# Shaping a nanobody against a LytTR-type domain

A histidine, flanked by a tyrosine and a second histidine where a loop meets a strand, marks a site on the HTH LytTR-type domain-containing protein from Paenibacillus alvei. The binder facing it is a nanobody (VHH). All structures and binding effects described here are model predictions, and experiments might show otherwise.

Target sequence: MKITVSIDPSGEEGLIMISVKNVLYLEYEKSVNRVLVHTRYHHYFLPGPTKFWVTGLNNSGFFLRFVDRTNAVNLQNILRIDKTRKSITFKGSTKTCVISRRMLNQIVDEFMKIK

Starting nanobody: QVQLQESGGGLVQAGGSLRLSCAASGNISKLKATGWYRQAPGKERELVASIFKKGYPMYADSVKGRFTISRDNAKNTVYLQMNSLKPEDTAVYYCAASENLRADDGDDGLLGYEYWGQGTQVTVSS

Residues are numbered sequentially along each chain, without an antibody numbering scheme. At the start, the binder's CDR2 lies against the target loop carrying Ile7 and Glu13, while CDR3 and framework residue Leu47 meet target His42. Each design alters the current lead and is compared with it.

## Design 1: L101Y, A103G, D108Y

In CDR3, Leu101 rests against target Ile7 and Ile16, Ala103 grazes target Ile18, and Asp108 brushes target Arg40 and Tyr41. With these substitutions, predicted affinity increases, and all three carry forward.

The nanobody repositions. Its Tyr101 lies against target Tyr44 and hydrogen bonds to it, Tyr108 bonds to target Lys2, and Gly103 makes only light contact. Binder Asp104 also gains hydrogen bonds to target Thr39 and the Tyr41 backbone. This polar network may explain the gain, though no substitution can be credited alone.

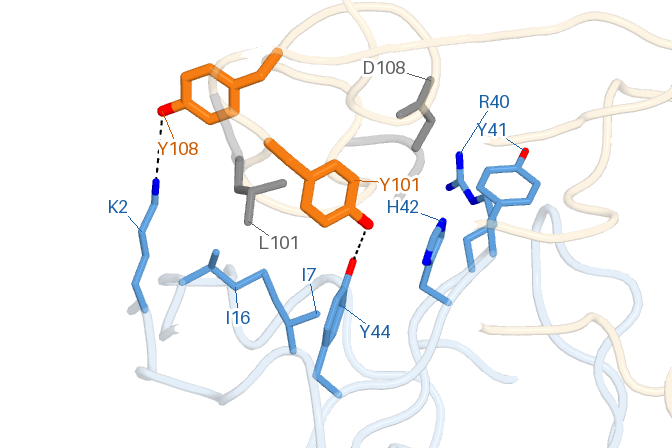
L101Y and D108Y near target Lys2, Ile7, Tyr41 and Tyr44, with old side chains gray, new ones orange and target residues blue. The close-ups each come from a single predicted structure, whose polar contacts are dashed; the text goes by what most predictions agree on, which may be fewer bonds.

## Design 2: K54R, M58N, Y101L

In CDR2, Lys54 contacts target Glu13 and Met58 lies against target His42, while CDR3's Tyr101 engages target Tyr44. Computed binding goes down, so the lead stands.

Arg54 preserves the Glu13 contacts, and Asn58 adds a hydrogen bond to target His43. However, the nanobody moves, Leu101 leaves Tyr44, and binder Asp104 loses its hold on target Thr39 and Tyr41. Tyrosine at 101 may help position that part of CDR3.

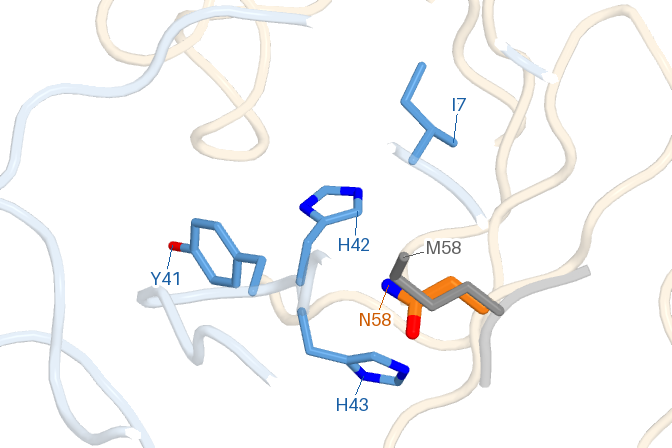
M58N beside target Tyr41, His42 and His43.

## Design 3: F52I, R102K

Phe52 of CDR2 sits against target Ile7 and Glu13, and Arg102 of CDR3 skims target Ile16 and Met17. The pair is predicted to diminish binding sharply and is dropped.

No reliable bound arrangement emerges, so new contacts cannot be read. Losing the broad phenyl ring seems a likelier cause than exchanging one peripheral positive residue for another.

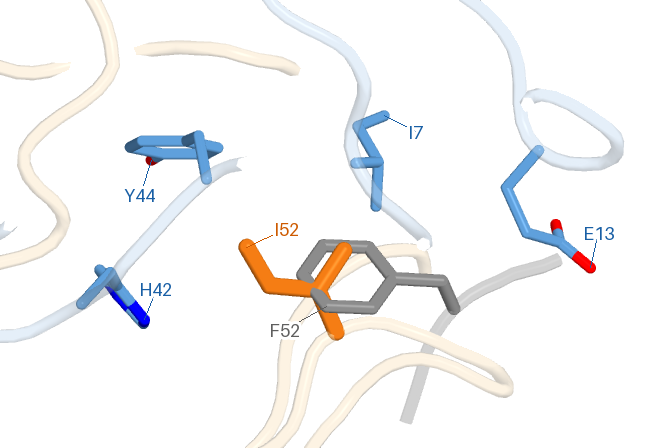
F52I near target Ile7, Glu13 and His42.

## Design 4: F52W, R102N

The same binder positions change again: Phe52, against target Ile7 and Glu13, and Arg102, at the edge of target Ile16 and Met17. Predicted affinity decreases, leaving the lead in place.

Trp52 keeps both partners, while Asn102 has no lasting contact. The nanobody settles differently, and its Asp104 trades target Thr39 and Tyr41 for Lys2, Ile18 and Ser19. The larger ring may push it out of register, although Asn102 could also contribute.

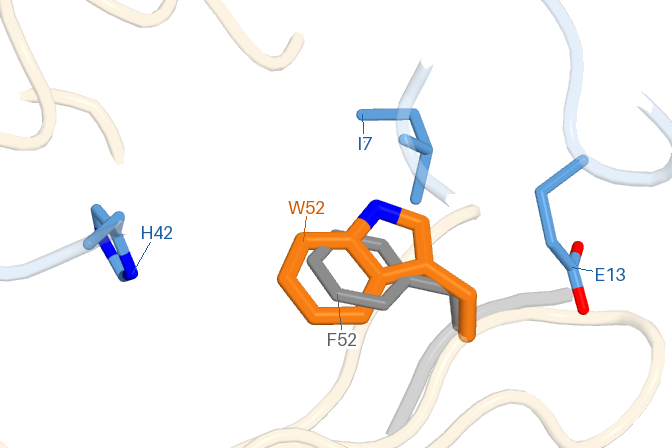
F52W beside target Ile7, Glu13 and His42.

## Design 5: P57L, L110G

Neither Pro57 in CDR2 nor Leu110 in CDR3 consistently touches the target in the current lead. Computed binding goes up, and both substitutions are kept.

Leu57 still has no regular partner, and Gly110 only grazes target Tyr41 and His42. Elsewhere, Lys32 of CDR1 gains a salt bridge and a backbone hydrogen bond with target Glu13, and framework Glu46 bonds to target Thr94, though binder Tyr56 loses target Phase contact at Phe45. The benefit is probably indirect, since removing proline and introducing glycine both free the backbone.

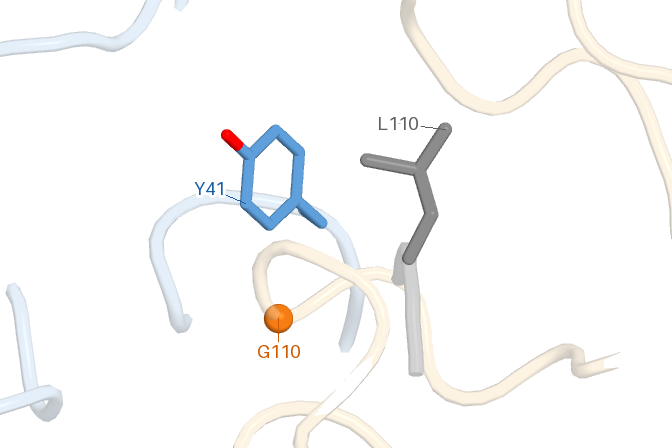
L110G near target Tyr41, with the old binder laid onto the new pose.

## Design 6: M58Y

Met58 of CDR2 lies across target His42 and His43. Replacing it with tyrosine is predicted to boost binding, and this design becomes the current lead.

Tyr58 keeps both histidine contacts and adds a hydrogen bond to the backbone of target Tyr41. Framework Tyr37 and Leu47 close against Tyr41 too, although some hydrogen bonds elsewhere lapse. Here the gain belongs to a single substitution. A rigid ring with a polar tip appears to suit this aromatic loop better than a flexible methionine.

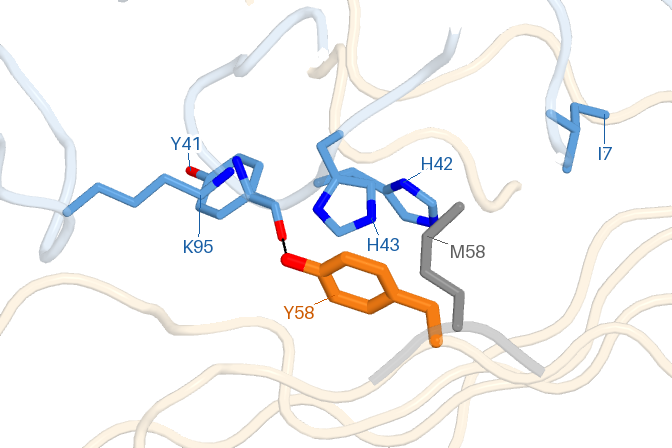
M58Y beside target Tyr41, His42 and His43.

## Design 7: Y58S, Y101W, D105L

Binder Tyr58 spans target Tyr41 to His43, Tyr101 meets target Ile7 and Tyr44, and CDR3's Asp105 hydrogen bonds to target Ser19 and Asn22. Predicted affinity decreases, and none of the substitutions is retained.

Ser58 bonds to His43 but no longer covers the histidines. Trp101 makes broad contact without the hydrogen bond to Tyr44, and Leu105 turns to target Met17. The added nonpolar surface seems unable to repay the lost polar contacts and the missing ring at 58.

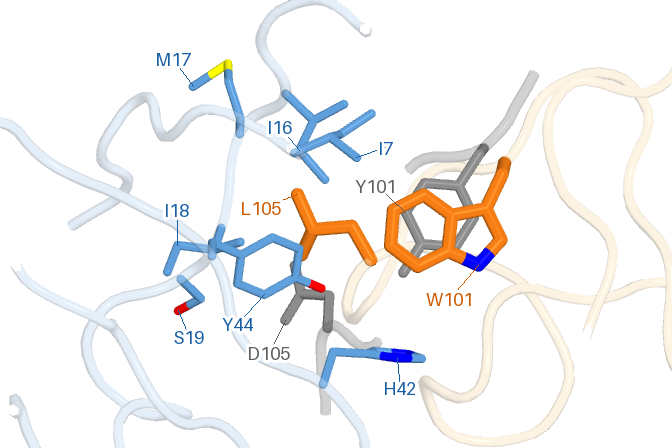
Y101W and D105L near target Met17, Ser19, His42 and Tyr44.

## Design 8: Y56D, G103F, D104E

Tyr56 of CDR2 nestles among target Ile7, Asp8, Pro9, Glu13 and Phe45. In CDR3, Gly103 brushes target Ile16 and Tyr44, while Asp104 bonds to target Thr39, Tyr44 and the backbone of Tyr41 and His42. Computed binding goes down steeply, and the lead is unchanged.

The complex cannot be modelled with confidence, and each substitution is suspect. Asp56 would bring negative charge near the target's Asp8 and Glu13, Phe103 could crowd the loop, and Glu104 might overshoot aspartate's partners.

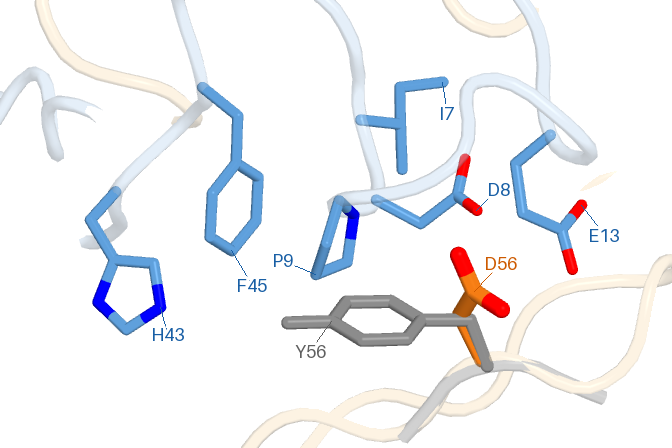
Y56D near target Asp8, Pro9, Glu13 and Phe45, with the variant laid onto the earlier design's pose.

## Design 9: Y58F, G103R

Binder Tyr58 covers target His42 and His43 and bonds to the Tyr41 backbone, while Gly103 lightly meets target Ile16 and Tyr44. Together the substitutions are predicted to diminish binding and are set aside.

Phe58 retains the histidines but lacks the hydroxyl for the hydrogen bond, and Arg103 merely skims target Met17. As the nanobody shifts, its Lys32 releases target Glu13 and its Tyr101 stops bonding to Tyr44. Either the missing hydroxyl or the bulk at 103 could be responsible.

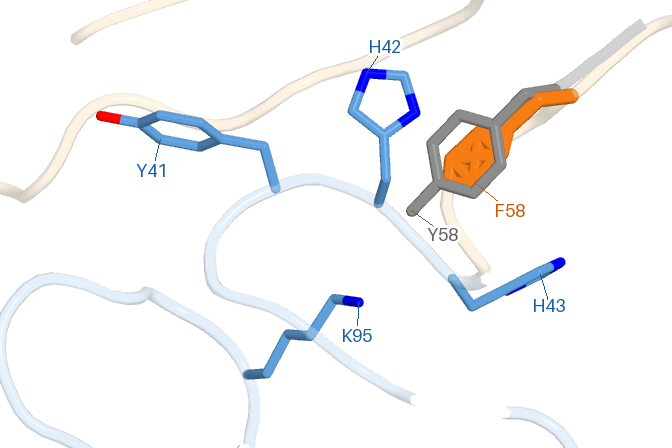
Y58F beside target Tyr41, His42 and His43.

## Design 10: S50L, Y101K

Ser50 of CDR2 just reaches target His42, and binder Tyr101 contacts target Ile7 and Tyr44. Predicted affinity decreases, so the current lead remains.

Leu50 gains no firmer hold, and Lys101 finds no stable partner. The nanobody reorients, bringing its Asp107 to target Thr39 and Tyr44 but pulling its framework off Tyr41. A flexible, charged chain is probably a poor replacement for the ring at 101.

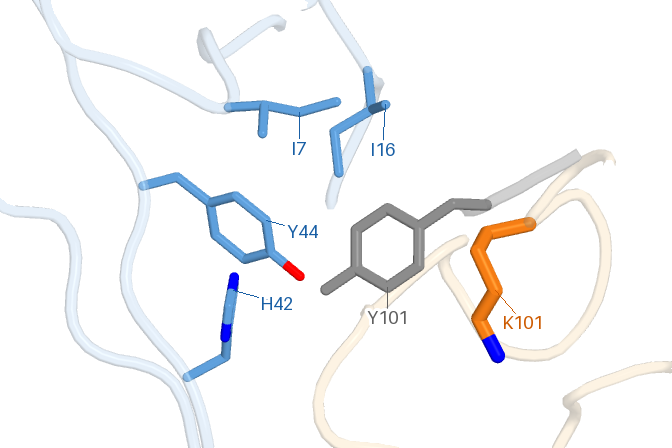
Y101K near target Ile7, Ile16 and Tyr44.

## Design 11: G106S

Gly106 of CDR3 makes glancing contact with target Asn22 and Arg40. Computed binding is essentially unchanged, and glycine stays.

Ser106 forms no persistent contact, suggesting that this position lies at the margin of the interface.

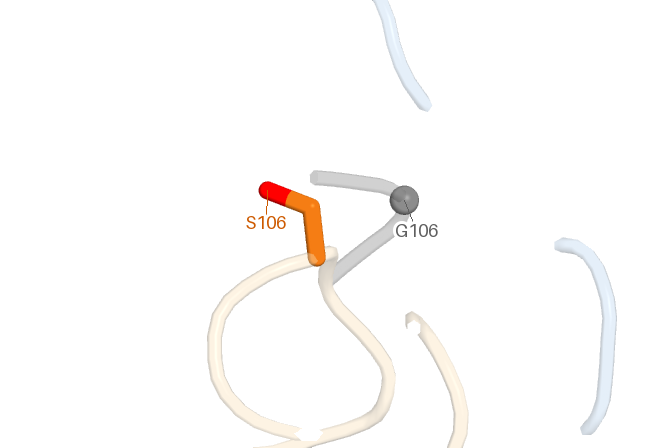
G106S, with the old binder laid onto the new pose and no target residue close enough to be drawn.

## Design 12: F52L, Y56F, Y58R

All three positions are in CDR2. Phe52 touches target Ile7, Glu13 and His42, Tyr56 sits between the Ile7 loop and target Phe45, and Tyr58 spans target Tyr41 to His43. The combination is predicted to diminish binding and is not kept.

Phe56 reproduces the tyrosine's contacts, but Leu52 loses His42 and Arg58 holds only His42. Binder Tyr37 and Leu47 also leave target Tyr41. The decline therefore more plausibly arises at 52 or 58.

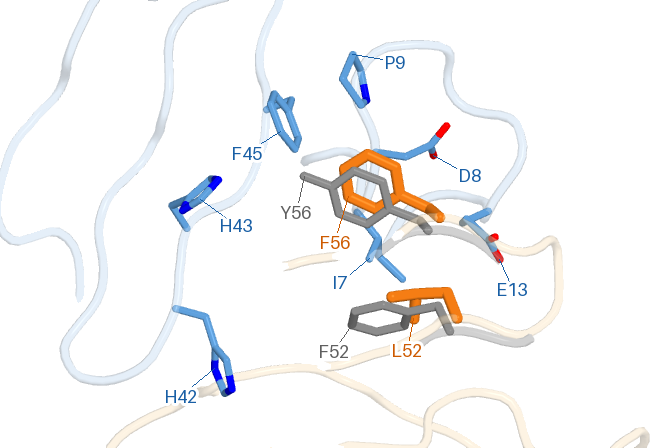
Y56F and F52L near target Ile7, Pro9, Glu13, His42 and Phe45.

## Design 13: F52S, Y56M, D104E

Binder Phe52 and Tyr56 share target Ile7 and Glu13, while Asp104 bonds along the target stretch from Thr39 to Tyr44. Predicted affinity decreases greatly, and the lead holds.

No trustworthy complex is obtained. Stripping both rings from CDR2 could leave the Ile7 loop uncovered. Glu104 also appears in design 8, but its own effect is not separated in either case.

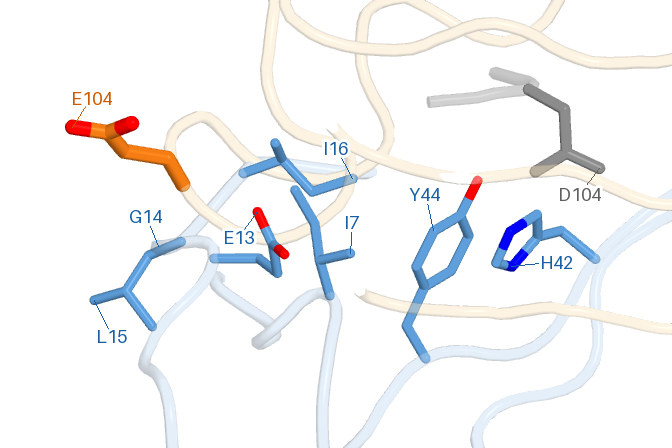
D104E near target Ile16, His42 and Tyr44, with the variant laid onto the earlier design's pose.

## Design 14: Y56F, L111S

Binder Tyr56 contacts target Ile7, Asp8, Pro9, Glu13 and Phase45, and CDR3's Leu111 leans on target Tyr41. Computed binding goes up, and both substitutions enter the lead.

Phe56 keeps the same partners, including the hydrogen bond to Glu13, which uses the binder's backbone and needs no hydroxyl. Ser111 only brushes Tyr41, and binder Tyr101 loses its close fit against target Ile7 and Tyr44. These contacts do not explain the gain.

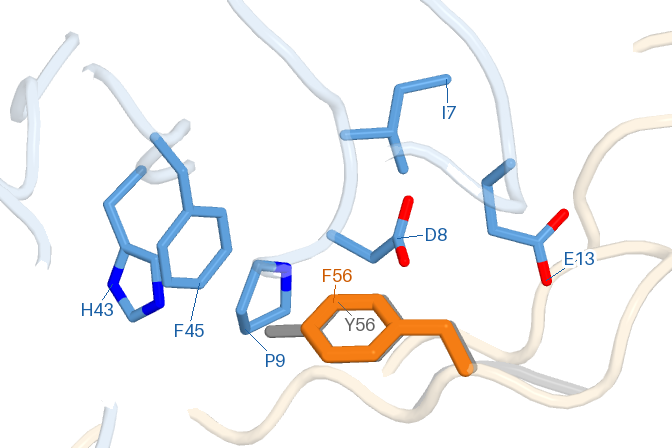
Y56F among target Ile7, Asp8, Pro9, Glu13 and Phe45.

## Design 15: K54R, G103H

Binder Lys54 rests against target Glu13 and bonds to it through the backbone, while Gly103 grazes target Ile16 and Tyr44. Predicted affinity decreases, and the substitutions are discarded.

Arg54 behaves like the lysine, and His103 has no regular partner. Binder Asp104 loses its bonds to target Thr39 and the Tyr41 backbone, and Lys32 loses its salt bridge to Glu13. Bulk at 103 may displace the neighbouring aspartate, though Arg54 cannot be excluded.

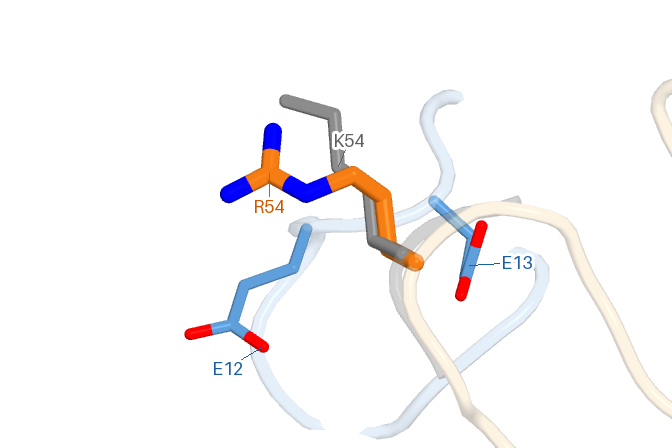
K54R beside target Glu12 and Glu13.

## What the target wants from a binder

Design 14 is the best overall, with a confidently modelled interface and predicted affinity far above the start. It carries Y56F, P57L, M58Y, L101Y, A103G, D108Y, L110G and L111S.

Final nanobody: QVQLQESGGGLVQAGGSLRLSCAASGNISKLKATGWYRQAPGKERELVASIFKKGFLYYADSVKGRFTISRDNAKNTVYLQMNSLKPEDTAVYYCAASENYRGDDGDYGGSGYEYWGQGTQVTVSS

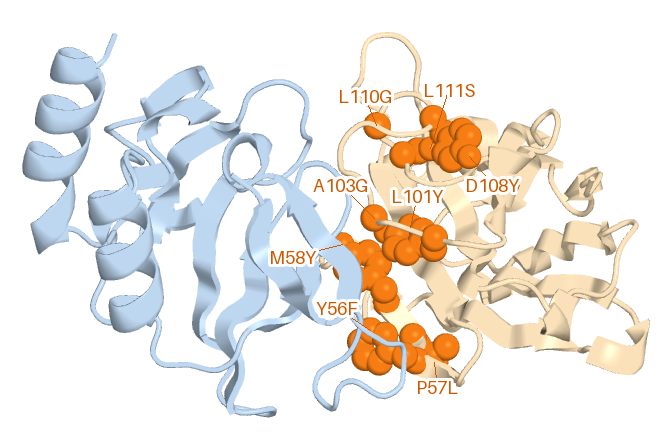
The final complex, with the target pale blue, the binder pale orange and side chains that differ from the start shown as orange spheres.

Around target Ile7 and Glu13, the predictions favor phenyl rings at binder positions 52 and 56, with no need for a hydroxyl at 56. Glu13 also takes hydrogen bonds from the CDR2 backbone and a salt bridge from binder Lys32.

Along target Tyr41 to Tyr44, they favor tyrosine at binder position 58, the one gain traced to a single substitution, and at 101, where it bonds to Tyr44. Framework Tyr37, Arg45 and Leu47 enclose target Tyr41. Short acidic side chains complete the interface: binder Asp104 bonds across the Thr39 to Tyr44 stretch, and Asp105 reaches target Lys2, Ser19 and Asn22.

The predictions also favor small residues at binder positions 103, 110 and 111, although these were only changed alongside others. On similarly combined evidence, they argue against bulk at 103, lengthening Asp104, replacing Phe52, losing the ring at 56, or giving up tyrosine at 58 or 101.